# Fitting a nanobody to an osmotic signal transduction-like protein

A valine sits on a strand of this *Thermus* osmotic signal transduction-like protein, with greasy side chains around it and aspartates and lysines farther out. Our binder is a nanobody that starts with its CDR loops across that patch.

The target, possibly one domain of the protein: MEERMWIAEEKVSGARLEEICRMAGYTTSVDQDGDLVVHGDALKTLVVVNREKSVIHFACVFSFEPWVPEQDRLLFVNRVNDTTHVLRFSMKVQLPDILVVDYDLPFQGGVLESQIRFVLRLFHQGLPLLIALHGGAGLLR

The starting nanobody: QVQLVESGGGLVQVGGSLRLSCVVSGSRLRTFSGGWYRQAPGKRREMVADIVFYQLIRYAGSVKGRFTISRDNAKKTSYLQMNNVKPEDTGVYYCRLLDDDDYWGQGTQVTVSS

Predicted starting complex, target first:
């Protein structure tokens, strides 16, 4: 049978997401909190089903180099957000040398598997290139 | 309600070793980071080591190669292994857990003597 394209809202789960990630060619693991970790060539993505908000949360983190001034970090964040769609960039308030990249994919009413795979490609294939295009290679560890 | 309890502090000779422990209890949401900070008298609290998203391990430059952060998930315990300690390592060591809220332990004193 062909892989199912549509996931009913009530069937969105960590186990189903893990299956989708593995079928797309990613290695996976589960962290201490029970959250799915998706391993790519260059980075890892945390994938969390938030039922209260009806979103699948995708996130990864980077550390700024210790010599990068706060103003340069803020300018980088603004530049990538100004020119990028879908992915959200922010500095963690309580850890201001940490760059957070995330996206919340809504699944209220259901979600397509192709949408999930698209977000995974944005993180694992797109994000390293996007960081390089905006001068991030010298700013991030 | 999350509670963090540090232990393992005390007096240690220059060049010696010490292991700090932090036991985490209570219910929690998703963990963003967990780590160890320290504060010497008259100085600001500084990061010593942390683990962010269970994937990014960071160390202060002054301790890299000498200290190791680790975790035992079954015991809900974080460890800081301190090797080859120096006088500048003297201070109060705090365990920190950051999720939606920012949690700190009460601290454990480490004193490095010659």
């Amino acid at each position: 049978m062909e892989e199912r394209m549509w996931i009913a809202e009530e069937k969105v789960s960590g186990a189903r997401l893990e299956e989708i990630c593995r079928m797309a060619g990613y290695t996976t693991s589960v962290d201490q909190d029970g959250d799915l970790v998706v391993h790519g060539d260059a980075l890892k993505t945390l994938v969390v089903v938030n039922r209260e908000k009806s979103v699948i949360h995708f996130a990864c983190v980077f550390s700024f180099e210790p010599w990068v001034p706060e103003q340069d970090r803020l300018l980088f964040v603004n530049r990538v957000n100004d020119t990028t769609h879908v992915l959200r960039f922010s500095m963690k308030v309580q850890l201001p040398d940490i760059l957070v990249v995330d996206y919340d994919l809504p699944f209220q009413g259901g979600v397509l598997e192709s949408q999930i795979r698209f977000v995974l490609r944005l993180f694992h294939q797109g994000l390293p290139l996007l960081i390089a295009l905006h001068g991030g290679a010298g700013l991030l560890r | 309600q999350v509670q963090l309890v540090e232990s393992g502090g005390g007096l240690v000779q220059v060049g010696g070793s010490l292991r700090l422990s932090c036991v985490v209890s209570g219910s929690r949401l998703r963990t963003f980071s967990g780590g160890w900070y320290r504060q010497a008298p008259g100085k600001r609290r500084e990061m010593v080591a942390d683990i962010v998203f269970y994937q990014l391990i960071r160390y202060a430059g002054s301790v890299k190669g000498r200290f190791t952060i680790s975790r035992d998930n079954a015991k809900k315990t974080s460890y800081l292994q301190m090797n080859n300690v120096k006088p500048e390592d003297t201070g109060v060591y705090y365990c920190r857990l950051l999720d939606d809220d920012d949690y700190w332990g009460q601290g454990t004193q480490v004193t490095v003597s010659s």

Every structure and outcome here is a computed prediction, untested by experiment. Numbering runs sequentially along each chain, not by an antibody scheme. Each candidate is built on and compared with the template, the best design so far.

## CDR1 and the patch around the target's V61

How would binding shift with R to Y at position 28 and F to W at 32? In CDR1, R28 forms a salt bridge with the target's D33, while F32 nestles among its V61, K92, L95, I98 and V100. Binding is predicted to weaken sharply, so the template stands. The candidate has no reliable placement. Lost charge or an oversized ring could be responsible.

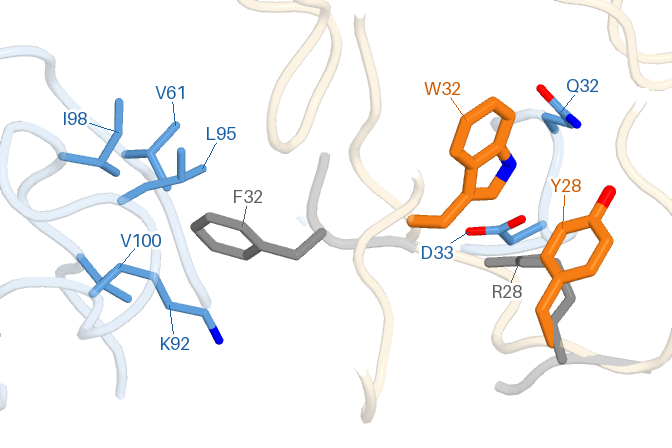
R28Y and F32W overlaid on the earlier pose, with old side chains gray, new ones orange and target residues, including D33 and V61, blue. Each close-up shows one of several predicted models, with close polar atoms joined by dashes; the description keeps to bonds found in a majority of the models.

Does F to T at 32, with Y to I at 54, improve or spoil binding? F32 fills that same patch, and Y54 in CDR2 lies along the target's D31, Q32 and D33, hydrogen bonding to the last. The pair is expected to spoil it and is dropped. T32 reaches only the target's K92, while I54 meets its D31, V37 and K44. Threonine may be too small for the patch, though either mutation could contribute.

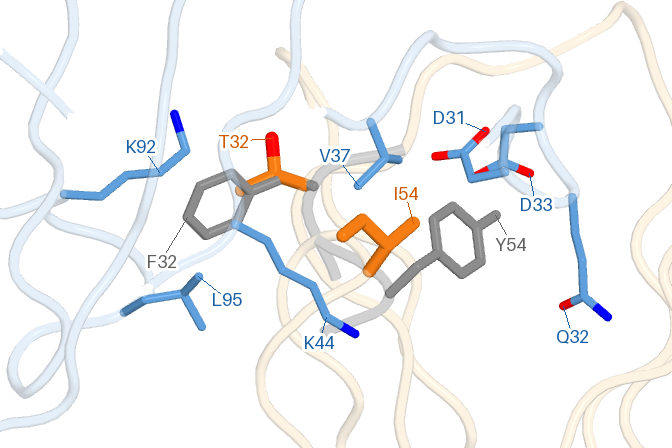
F32T and Y54I near the target's D31, V37, K44 and K92.

## CDR2 across the strands

Should F to L at 53, with Q to I at 55, bind worse than the template? F53 rests on the target's L46, A59, C60 and V61, and Q55 on its K44 and V61. No, it should bind better in the model, and it becomes the template. L53 keeps the target's L46 and V61, and I55 spreads over its V37, K44, L46, C60 and V61, though the binder's R28 loses its salt bridge. A hydrocarbon side chain plausibly suits this greasy surface better than glutamine, but the credit belongs to the pair.

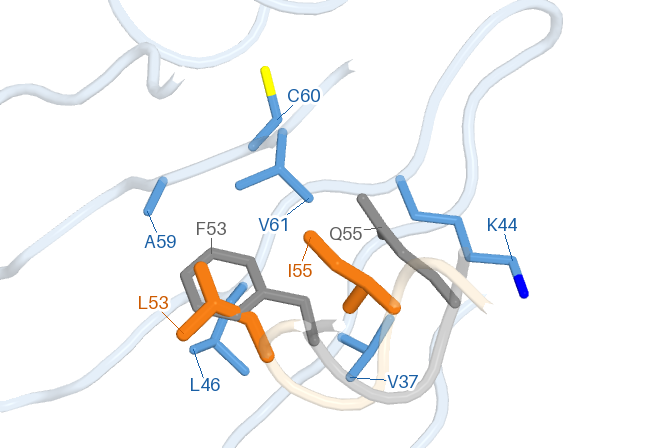
F53L and Q55I against the target's V37, K44, L46 and V61.

## The target's Q94–L95 loop and the neighboring strands

Does S to H at 33, with R to F at 96, help, hurt or do neither? The binder's S33 grazes the target's L95, and R96 in CDR3 hydrogen bonds to the backbone of its Q94. The pair is predicted to hurt badly and is discarded. No dependable pose emerges. Phenylalanine cannot supply arginine's hydrogen bond, which may be part of the cause.

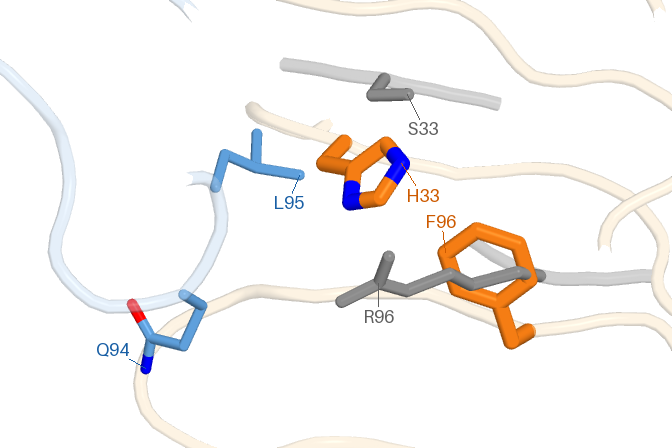
S33H and R96F by the target's Q94 and L95.

What happens to binding with D to I at 50 and I to F at 55? Both are in CDR2, where D50 just brushes the target's L95 and I55 covers the strands around its L46. Modelled binding falls steeply, and the template stays. The pose is too uncertain to read. A rigid ring might fit poorly at 55, or removing the aspartate might unsettle the nanobody.

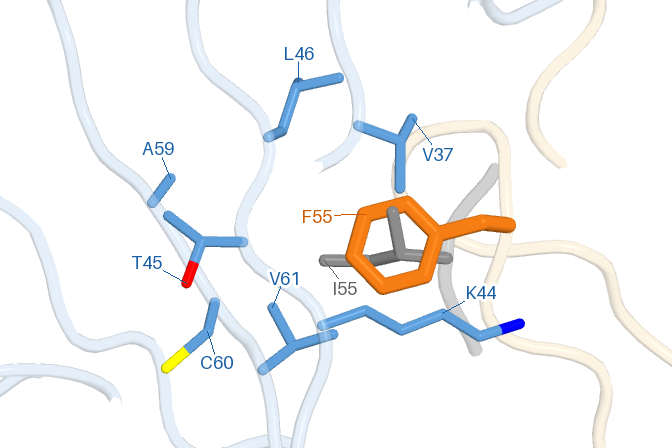
I55F overlaid on the earlier pose, near the target's V37, K44, L46 and V61.

Is L to Y at 53, with R to L at 96, likely to improve binding or spoil it? L53 touches the target's L46 and V61, and R96 holds the backbone of its Q94. The prediction is much poorer binding, so neither mutation is kept. With no trustworthy pose, the cause is unclear, though a nonpolar side chain again replaces a hydrogen bond donor at 96.

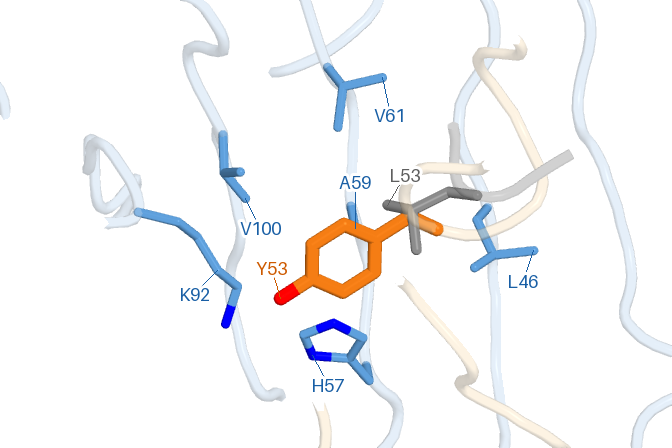
L53Y beside the target's L46, A59 and V61.

Would L to Y at 53 bind worse than the template when paired with Y to F at 54? L53 sits on the target's L46 and V61, and Y54 on its D31 and D33. No, predicted binding is about the same, and the template is unchanged. Y53 adds the target's A59 and F54 adds its Q32, while the binder's F32 loses V61 and I55 loses C60. Tyrosine seems tolerable at 53, which casts suspicion on R96L in the previous candidate.

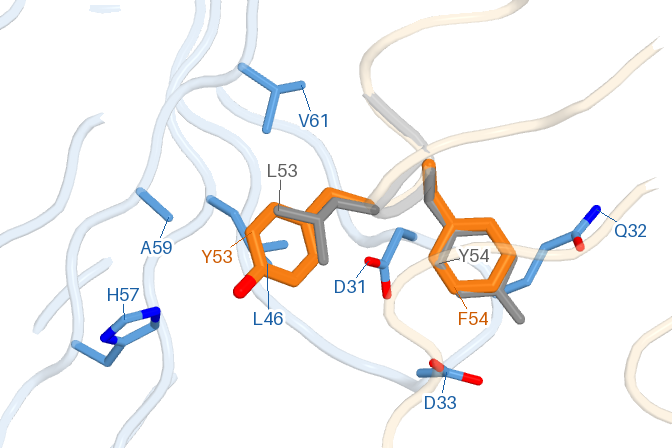
L53Y and Y54F with the target's D31, D33, L46, A59 and V61.

## The hydrophobic center and its rim

Is F to Y at 32, with S to D at 33, helpful, harmful or neutral? The binder's F32 occupies the patch around the target's V61 and I98, and S33 skims its L95. The pair is computed to be very harmful and is left behind. The candidate cannot be placed with confidence. A hydroxyl and a negative charge may both be costly beside this greasy surface.

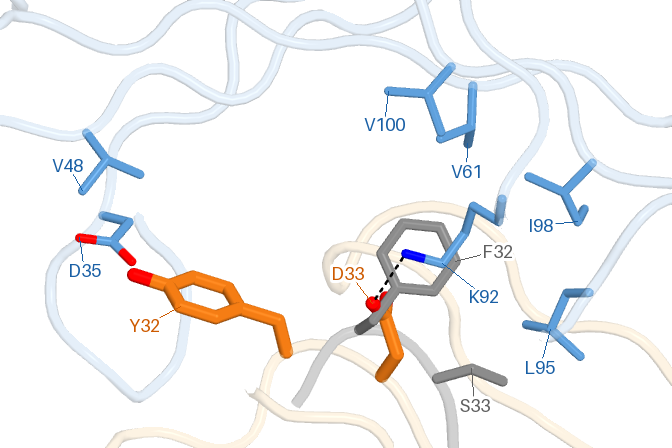
F32Y and S33D near the target's V61, L95, I98 and V100.

Where does binding go with F to W at 32 and R to N at 58? F32 fills the central patch. R58 in CDR2 hydrogen bonds to the target's S63, forms a salt bridge with its D97 and leans on its I98. Binding would likely weaken greatly, so the template holds. W32 retains only the target's K92 and V100, and N58 merely grazes its S63, I98 and R141. The larger ring may seat badly, and asparagine lacks arginine's reach and charge.

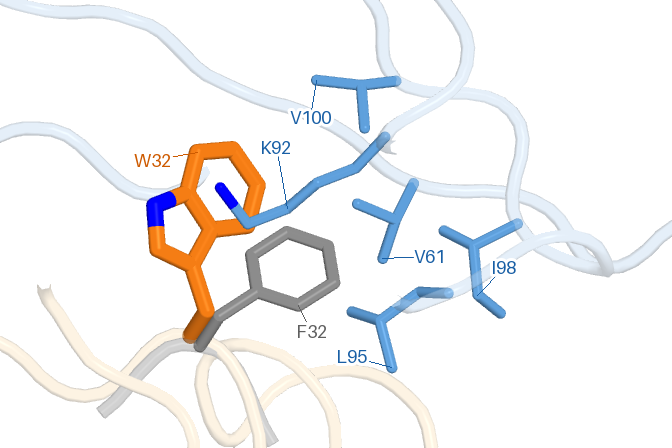
F32W among the target's V61, K92, L95, I98 and V100.

Does L to V at 53, on its own, tend to improve or spoil binding? L53 spans the target's L46 and V61. It spoils predicted binding, and leucine stays. V53 reaches only V61, while the binder's F32 loses the target's V61 and I98, and Y54 loses its D33. Valine is probably too short, since leucine, phenylalanine and tyrosine all reach L46.

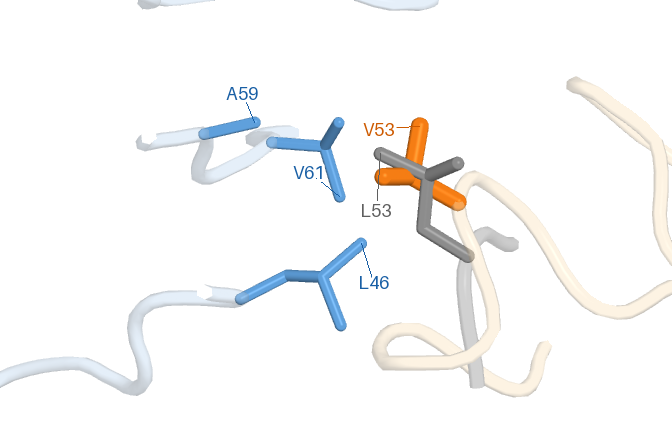
L53V near the target's L46, A59 and V61.

## CDR3, CDR2 and the edges of the site

Should we expect L to I at 98 to bind worse than the template? This CDR3 leucine lies against the target's K92, Q94 and L95. No, it is predicted to bind better, and it becomes the template. The binder's I98 gives up K92 but keeps Q94 and L95, and its neighbor D99 gains a backbone hydrogen bond to Q94. Branching closer to the main chain may help position the loop for that bond.

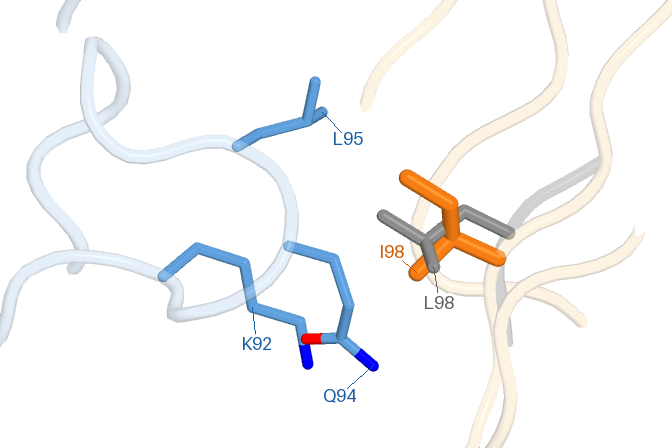
L98I alongside the target's K92, Q94 and L95.

How does S to Y at 33, with R to D at 58, rate: help, harm or neither? The binder's S33 lightly touches the target's L95, and R58 engages its S63, D97 and I98. The model predicts severe harm, and the pair is dropped. Y33 presses on L95, but D58 abandons arginine's partners for a salt bridge with the target's R141. A negative charge near D97 is a plausible problem, and the binder's F32 and I55 also lose contacts.

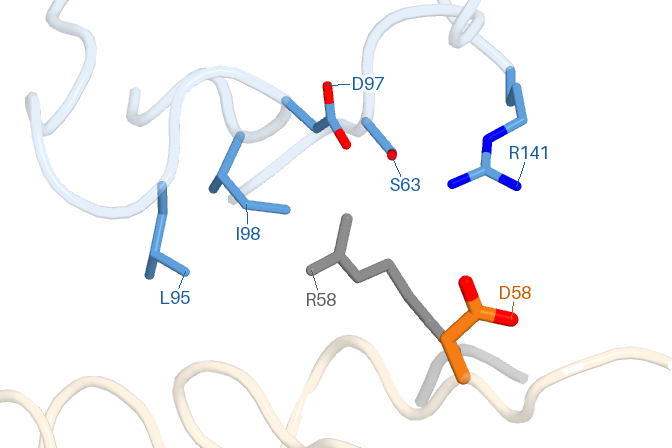
R58D with the target's S63, D97, I98 and R141.

How would binding respond to S to A at 33 and Y to S at 54? The binder's S33 sits at the fringe of the target's L95, while Y54 contacts its D31 and hydrogen bonds to its D33. Binding would probably strengthen, and this candidate becomes the template. A33 still only brushes L95, and S54 touches and hydrogen bonds to D31. A small polar side chain may suit this acidic edge, although the two mutations are not tested separately.

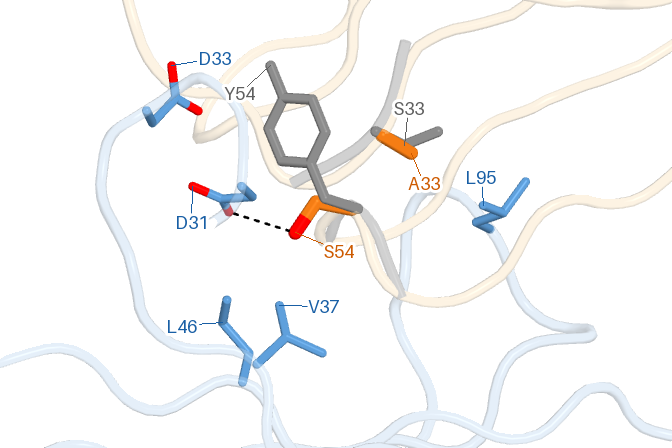
S33A and Y54S near the target's D31, D33 and L95.

Will V to I at 52, with D to N at 99, improve or spoil binding? V52 in CDR2 rests on the target's V61 and I98, and D99 makes its backbone hydrogen bond to Q94. The pair seems to do neither in the model, so the template remains. Both new residues keep those contacts. There appears to be room for another carbon at 52, and the backbone bond evidently needs no charge at 99.

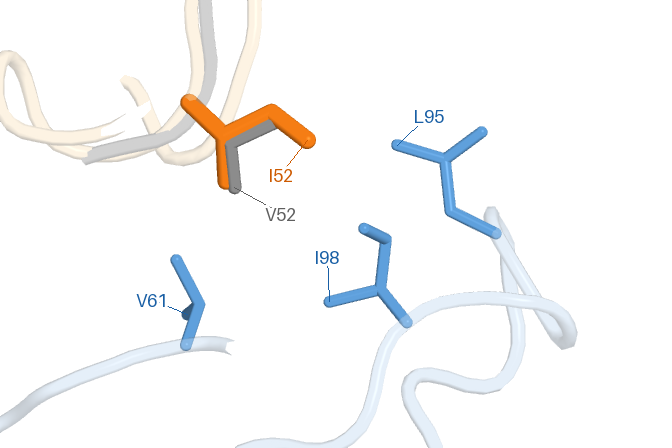
V52I beside the target's V61, L95 and I98.

Would R to T at 96, with D to T at 99, bind worse than the template? Both CDR3 residues hydrogen bond to the target's Q94. Yes, predicted binding is worse, and the pair is not kept. T99 preserves the backbone bond, but T96 has no lasting contact. The binder's D102 picks up Q94 and I55 loses the target's L46, among other shifts. Threonine is probably too short at 96, though position 99 may share the blame.

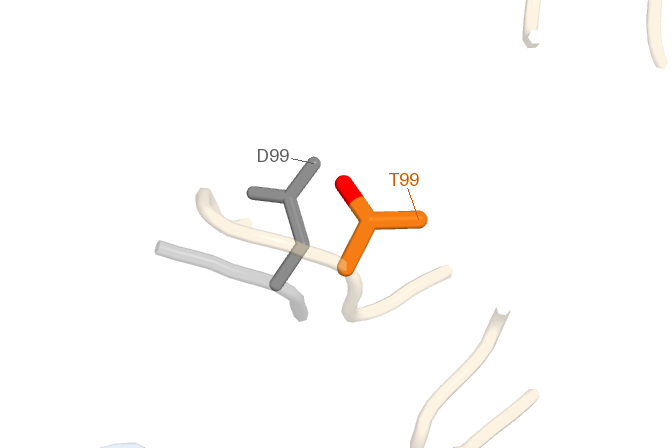
The D99T mutation, with no target residue close enough to draw.

## What this target wants

The best design carries S33A, F53L, Y54S, Q55I and L98I. It has a confidently modelled interface and is predicted to bind far better than the start.

Its sequence: QVQLVESGGGLVQVGGSLRLSCVVSGSRLRTFAGGWYRQAPGKRREMVADIVLSILIRYAGSVKGRFTISRDNAKKTSYLQMNNVKPEDTGVYYCRLIDDDDYWGQGTQVTVSS

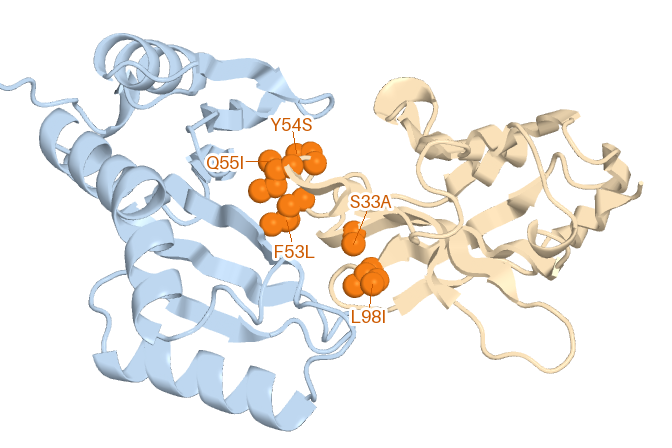
The final complex, with the target pale blue, the binder pale orange and side chains that differ from the start as orange spheres.

The predictions favor a well-fitted hydrophobic center over the target's V61. On the binder, that means phenylalanine at 32, valine or isoleucine at 52, leucine at 53 and isoleucine at 55. Tyrosine seems tolerable at 53, but valine falls short.

Around the rim, they favor R58 facing the target's S63 and D97, and R96 reaching the backbone of its Q94. Isoleucine at binder position 98 helps, apparently by supporting a backbone bond from 99 to Q94. Alanine at 33 and serine at 54 are favored together, with the serine facing the target's D31.

Avoid replacing the binder's F32, R58 or R96, or putting bulk or charge at its position 33. Every candidate that does so is predicted to bind worse, though each carries a second mutation, so these warnings are less certain than the single-mutation results at 53 and 98.